User: How does this nanobody sit on its target, a TusA-related sulfurtransferase from Alicyclobacillaceae?

Target: MDIAEQLVVHRSDAVLSIDAREAIRKGFHPRHEILQMVDEAPVGTLCEIHTPHRPGPLISAIQGMGLNVVTMEVEPGHWRLRAMKM

Starting nanobody: EVQLVESGGGLVQPGGSLTLSCAASGFDLSRYIIAWYRQAPGKKRELVAGITVGDRTFYADSVKGRFTISRDNAKNSVYLQMNSLRAEDTAVYYCAAFNLFSKRPVPWDYWGQGTLVTVSS

Backbone model:
Amino acid sequence: MDIAEQLVVHRSDAVLSIDAREAIRKGFHPRHEILQMVDEAPVGTLCEIHTPHRPGPLISAIQGMGLNVVTMEVEPGHWRLRAMKM
Amino acid sequence: EVQLVESGGGLVQPGGSLTLSCAASGFDLSRYIIAWYRQAPGKKRELVAGITVGDRTFYADSVKGRFTISRDNAKNSVYLQMNSLRAEDTAVYYCAAFNLFSKRPVPWDYWGQGTLVTVSS
Repeated sequence: MDIAEQLVVHRSDAVLSIDAREAIRKGFHPRHEILQMVDEAPVGTLCEIHTPHRPGPLISAIQGMGLNVVTMEVEPGHWRLRAMKM
Repeated sequence: EVQLVESGGGLVQPGGSLTLSCAASGFDLSRYIIAWYRQAPGKKRELVAGITVGDRTFYADSVKGRFTISRDNAKNSVYLQMNSLRAEDTAVYYCAAFNLFSKRPVPWDYWGQGTLVTVSS
């Protein structure tokens, strides 16, 4: 099974939106796939990632790419990361 | 009332220069990532240049070395200096403001109405 197929991905108007909530709830660990999409995104893409829990390892990995990452708990069971691809 | 207003567009010959301005009213532009996008007829909107809250800049490959983005927080404005203009730079240019901490749904905190740049003999 392709882990990337478990992600809900939308691309429009310089936005990359990746919803990983269902994949993570099913027990998948899509960090590599998410990081690959962020890495491949054009400069100026607003990357937004949705997770069911605060995704510490993913935050650290995105910071390791040299990007500023902001996190917010939108509501219980829904976390949101934002980073501008540079 | 919250607005972004672009200005400075016009007709220019290839090799010419223009400065675009993006002025904000009703909010503090210094708290935002500001980016210029452009859209030519029949094409998708694409990044041109952006500037972060910390004044780091980023550019599309197609404009590096020709365009310079800057911010003047005292005037609540961002500028795009466009040099060595080419026919392919013809487009409507939009500025947009992104606050990464915003609770608003992604992606659009604010967009301007656009200013037309035409590069033609």

Model: It lies across a largely hydrophobic set of strands and neighboring loops. All structures here are predicted, and the binding outcomes are computed from them rather than measured. Numbering is sequential along each chain, with no antibody scheme, and residues are the nanobody's unless marked as the target's.

Framework residues Y37 and L47 cover target A14, V43 and G44, while I33, T52, R56, F58 and F98 gather around target M84 and M86. In CDR3, L100 and F101 rest on target V70, K103 meets target M72, and V106 and P107 cover target V15, L46 and E48. Backbone hydrogen bonds tie this loop to target R80 and R82.

User: What does F58Y/V106P do?

Model: It is predicted to destabilize the complex severely. F58 originally lies against target V43, G44, M84 and M86, and V106 against target L46 and E48. The candidate has no reliable placement, so neither substitution can be singled out. The starting design remains the incumbent, the best so far.

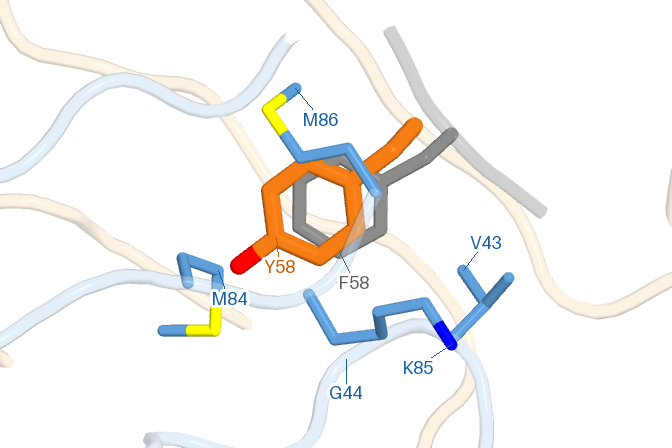
F58Y is shown with the old side chain gray, the new one orange, and target V43, G44, M84, K85 and M86 blue. Here and below, any dashes link polar atoms that lie close in one sampled model; a bond that most other predictions lack is treated as absent in the text.

User: And N99D/K103R/R104L/D109V?

Model: Predicted binding is much stronger, making this the incumbent. D99 gains a backbone hydrogen bond to target R82 as position 104 loses one, R103 stays on target M72, and V109 grazes target V15 and L46. Elsewhere, R45 forms a salt bridge with target D13, and F98 and W111 settle onto target A14. The substitutions may jointly seat the nanobody better.

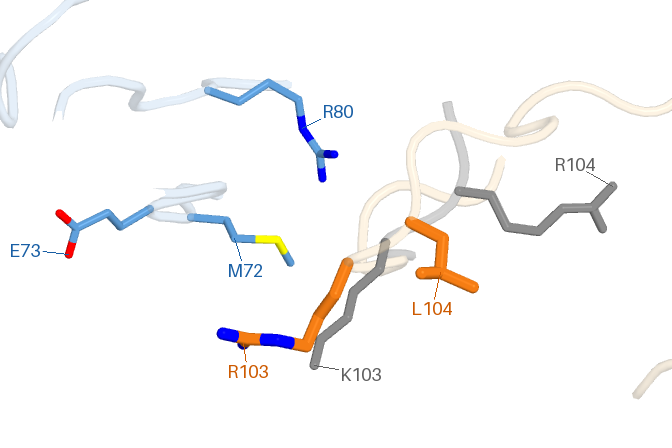
K103R/R104L appears with target M72, E73 and R80.

User: What about D55G on that incumbent?

Model: Predicted binding is essentially unchanged, and the substitution is not kept. Neither residue at this CDR2 position engages the target consistently.

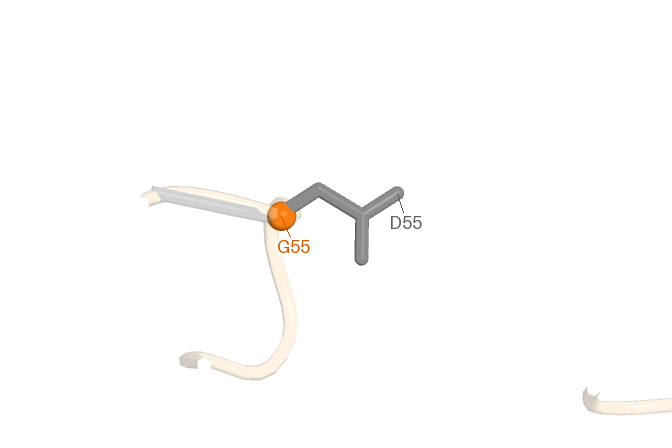
D55G is shown with no target residue near enough to draw.

User: How does L100R/F101L/R103L/W108M fare?

Model: This candidate is predicted to destabilize the complex greatly. L100 touches target L46, V70 and R82, whereas arginine keeps only the last, and the R45 salt bridge disappears. New contacts from L103 to target V74 and M108 to target E48 do not compensate. A positive charge plausibly fits poorly between hydrophobic residues and another arginine.

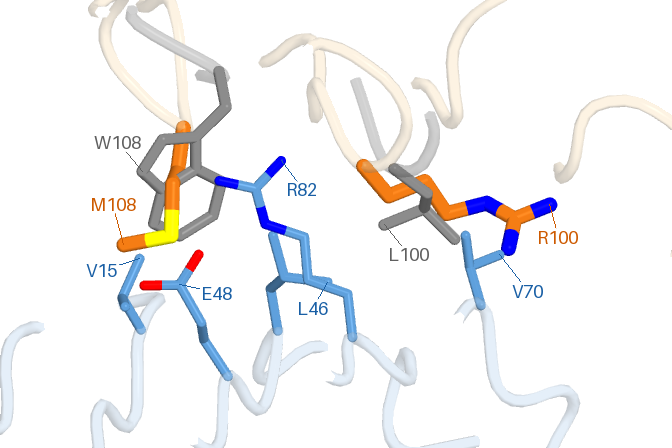
L100R/W108M is drawn beside target V15, L46, E48, V70 and R82.

User: What happens with R56Y/F58V/L100R/F101I?

Model: Predicted binding is far weaker. In the incumbent, R56 hydrogen-bonds to the backbone of target G66, F58 covers target M84 and M86, and L100 and F101 share target V70. The candidate cannot be placed with confidence, so its contacts offer no explanation.

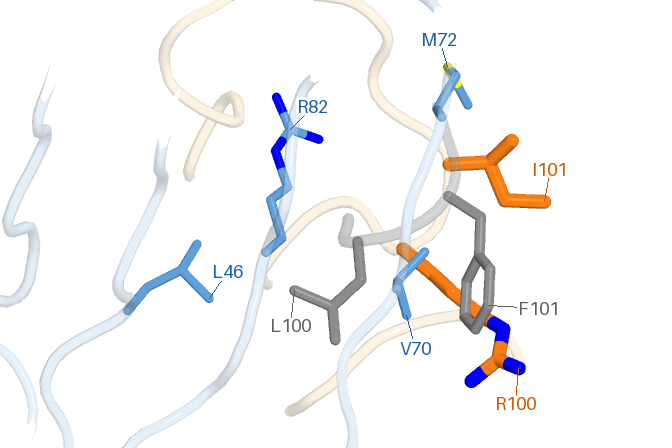
L100R/F101I is overlaid on the earlier design's pose, with target L46, V70, M72 and R82.

User: And F98Y/L100F?

Model: The pair is predicted to destabilize the complex markedly. F100 adds contact with target A83 and a backbone hydrogen bond to target R82, but Y98 and W111 leave target A14, and R45 loses target D13. The bulkier side chains may lift the framework off that loop.

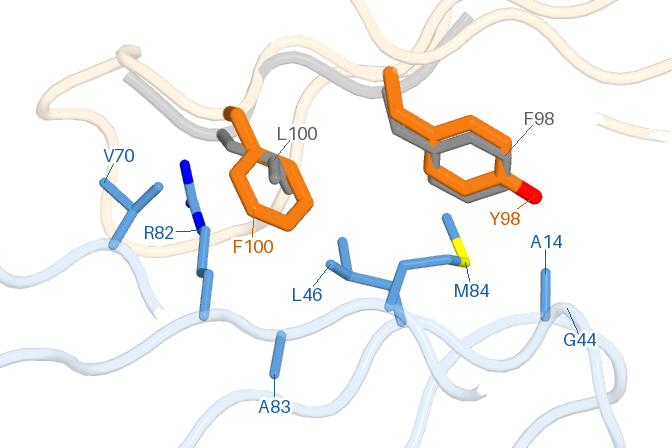
F98Y/L100F appears among target A14, L46, V70, R82, A83 and M84.

User: What does L29F/V109N do?

Model: It makes predicted binding much weaker. Position 29 has no lasting target contact either way, N109 loses a glancing touch on target L46, and R45 no longer rests against target D13. These small changes do not readily explain so large a drop.

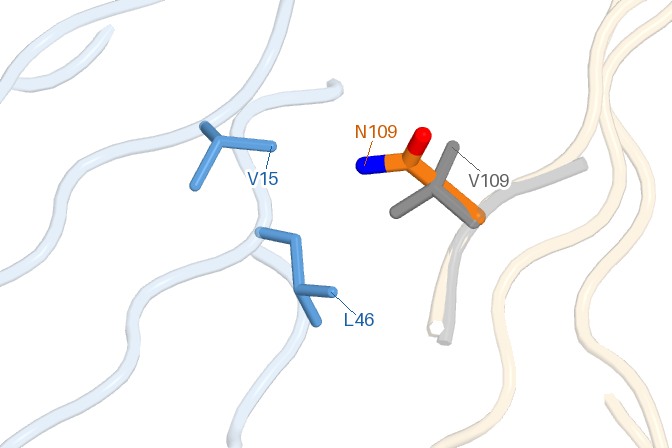
V109N is shown near target V15 and L46.

User: How about T52F/R56Q/F58V/S102M?

Model: Substantial destabilization is predicted. Position 52 moves from target M86 to V70, Q56 only brushes target N68, and V58 and I33 lose target M84. M102 lacks the backbone hydrogen bond to target R80, and framework packing on target D13 and A14 goes too, suggesting that the whole nanobody shifts.

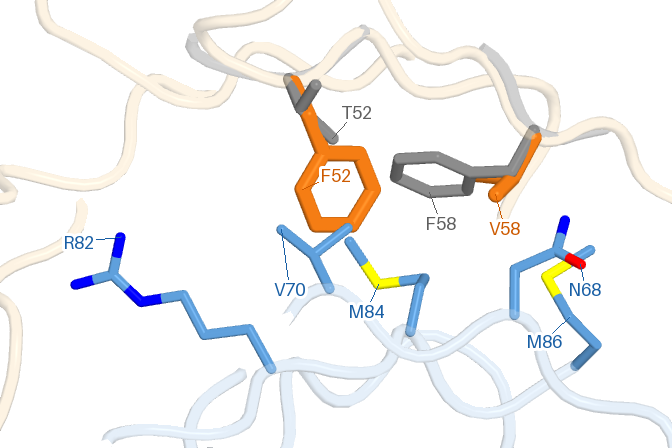
T52F/F58V is shown with target N68, V70, R82, M84 and M86, the old binder overlaid on the new pose.

User: And D55G/F101E/L104R/P105V?

Model: Predicted binding stays about level, so the incumbent stands. Positions 55, 104 and 105 make little or no contact before or after. E101 still lies on target V70, perhaps through its methylene groups, and L100 gains a backbone hydrogen bond to target R82.

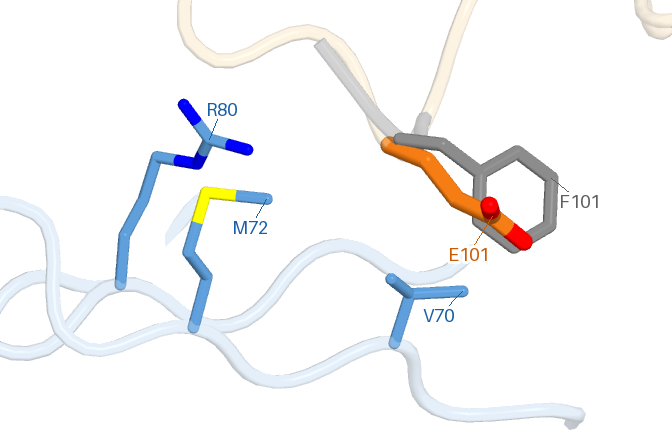
F101E is drawn with target V70, M72 and R80.

User: What comes of P105L/W108I?

Model: It is predicted to stabilize the complex and becomes the incumbent. Position 105 remains clear of the target, while I108 only skims target R82, where tryptophan covers target V15, L46 and R82. The contacts do not explain the gain, though a more relaxed CDR3 is possible.

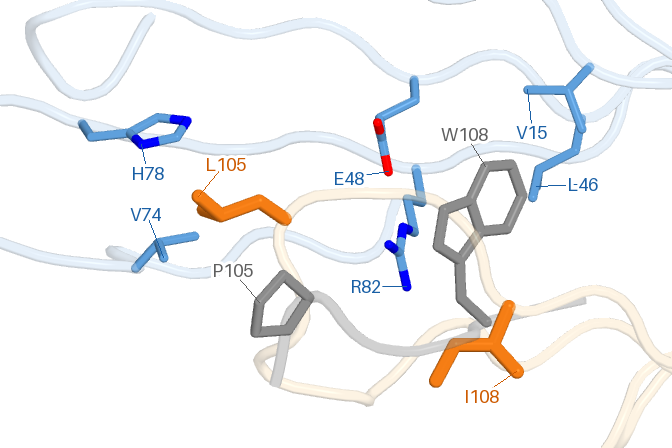
P105L/W108I appears with target V15, L46, E48, V74, H78 and R82.

User: How does F98V/L100M/F101Y/L105T compare with that?

Model: Its predicted binding is weaker. V98 no longer reaches target A14, and M100 gains target R82 and A83 but loses a backbone hydrogen bond to target R80. Y101 keeps target V70, and T105 lightly touches target R80 and R82. The losses may outweigh the added packing.

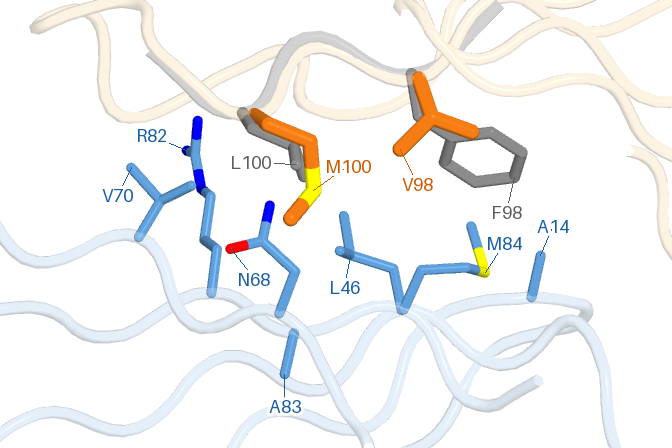
F98V/L100M is shown among target A14, L46, V70, R82, A83 and M84.

User: What about F58Y alone?

Model: Predicted binding is stronger, and this candidate takes over as incumbent. Y58 keeps target M86 but leaves target M84, and I33 replaces T52 and R56 against target M86. Farther away, D99 gains a salt bridge with target R82. The hydroxyl may subtly reseat the nanobody. This casts suspicion on V106P in the earlier pair, although the surrounding sequence also differs.

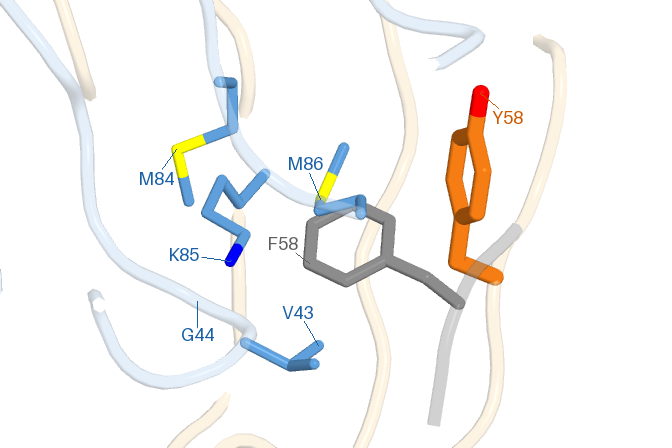
F58Y is drawn beside target V43, G44, M84, K85 and M86.

User: And G50W/R103K?

Model: Together they are predicted to destabilize the complex sharply. W50 presses on target M84 and M86, where glycine hardly makes contact. K103 lies on target M72 without arginine's hydrogen bonds to the backbone of target E73 and V74. L100 and L104 gain contacts, but the D99 salt bridge goes, I33 leaves target M86, and I108 leaves target V15. Crowding, the missing guanidinium group, or both could be responsible.

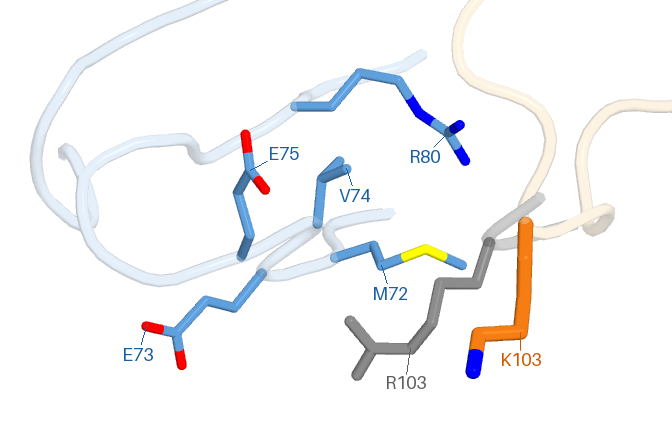
R103K appears with target M72, E73, V74, E75 and R80.

User: What does Y58E/F98R do?

Model: Predicted binding becomes far weaker, and no dependable pose emerges. In the incumbent, Y58 covers target M86 and F98 covers target A14, L46 and M84. Burying charges against these nonpolar surfaces is probably costly.

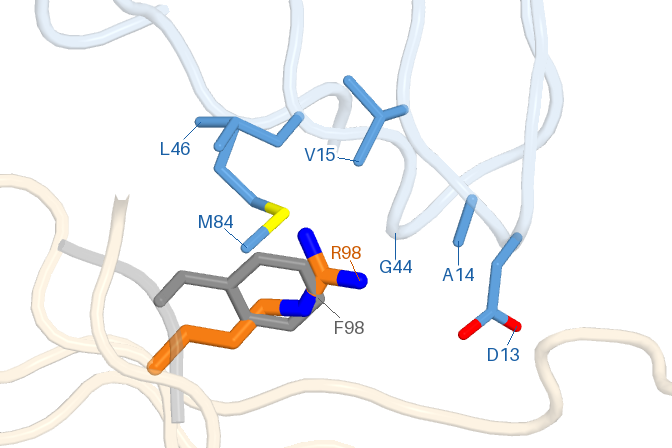
F98R is shown near target D13, A14, V15, G44, L46 and M84.

User: How about D28T?

Model: It leaves predicted binding much the same and is not carried forward. This CDR1 position stays off the interface, although V109 gains contact with target V15.

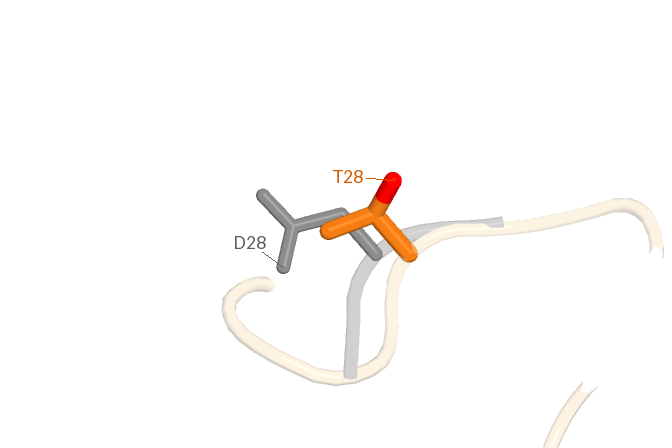
D28T is drawn with no target residue in range.

User: And G54D/Y58F/R103P/I108A?

Model: This set is predicted to destabilize the complex. P103 loses the hydrogen bonds to target E73 and V74, and A108 only grazes target V15, L46, E48 and R82, which I108 covers in the incumbent. D54 brushes target N68. F58 regains target V43 and M84, T52 and R56 replace I33 on target M86, and the D99 salt bridge disappears. Several losses probably contribute.

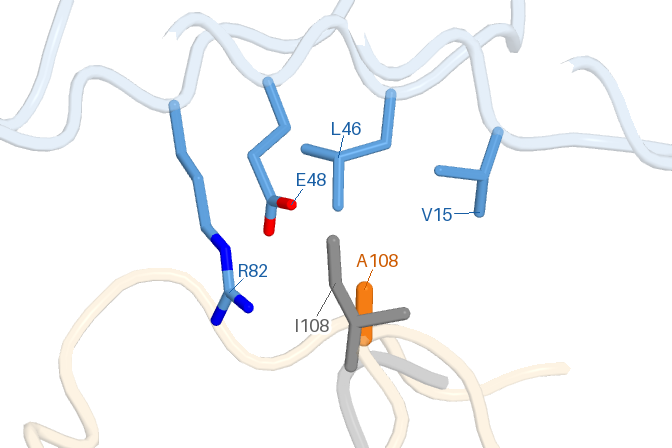
I108A appears beside target V15, L46, E48 and R82.

User: What happens with G50D/S102I?

Model: Much weaker binding is predicted, without a trustworthy pose. G50 sits close to target M86, where a charge may be unwelcome, and branched I102 might disturb the backbone hydrogen bond that S102 makes to target R80.

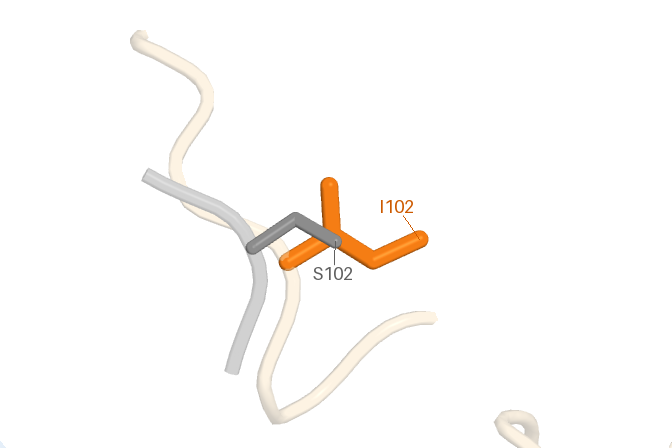
S102I is shown with no target residue close enough to include.

User: And L100F/F101Q?

Model: It is predicted to destabilize the complex strongly. Both positions leave target V70, with F100 contacting target R82 and Q101 just skimming it. R103 loses its bond to target E73, and I108 leaves target V15 and L46 as P107 moves onto target V15 and E48. Uncovering target V70 may go along with a poorer fit of the whole loop.

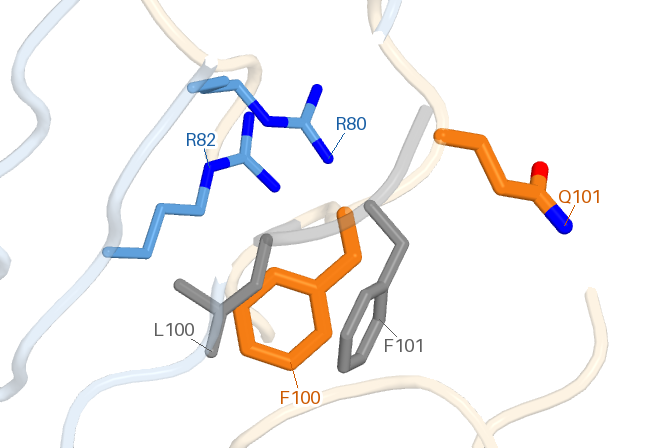
L100F/F101Q is drawn with target R80 and R82, the old binder overlaid on the new pose.

User: Which design is best overall?

Model: The incumbent carrying F58Y/N99D/K103R/R104L/P105L/W108I/D109V, which has a confidently modelled interface and much stronger predicted binding than the start.

Its sequence: EVQLVESGGGLVQPGGSLTLSCAASGFDLSRYIIAWYRQAPGKKRELVAGITVGDRTYYADSVKGRFTISRDNAKNSVYLQMNSLRAEDTAVYYCAAFDLFSRLLVPIVYWGQGTLVTVSS

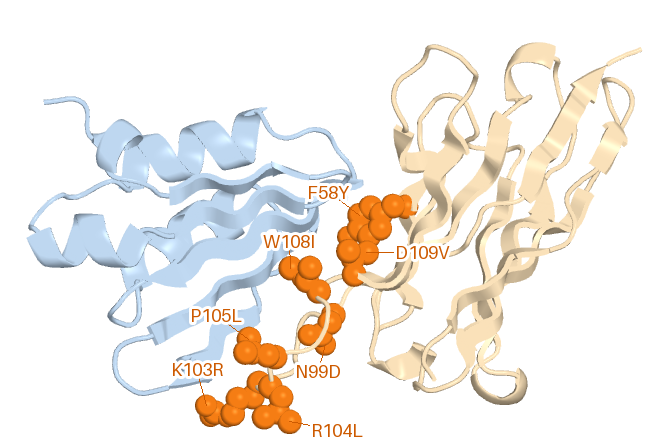
The whole final complex is shown with the target pale blue, the binder pale orange, and side chains that differ from the start as orange spheres.

User: What does this target want from a binder?

Model: The predictions favor well-fitted hydrophobic packing at the center: F98 on target A14, L46 and M84, I33 and Y58 on target M86, L100 and F101 on target V70, and I108 on target V15 and L46. Position 101 appears more permissive, accepting glutamate in one combination.

Around that core, they favor acidic D99 paired with target R82, basic R45 paired with target D13, and R103 bonding to the backbone of target E73 and V74. The backbones of L100 and S102 hold target R80, while framework Y37, L47 and W111 cover the surface around target A14 and G44.

Positions 28 and 55 tolerate the substitutions tried. The predictions argue against charge at 58, 98 or 100, extra bulk at 50, 100 or 102, and small side chains at 58, 98 or 108. Those cautions come from combined substitutions, so each is an inference.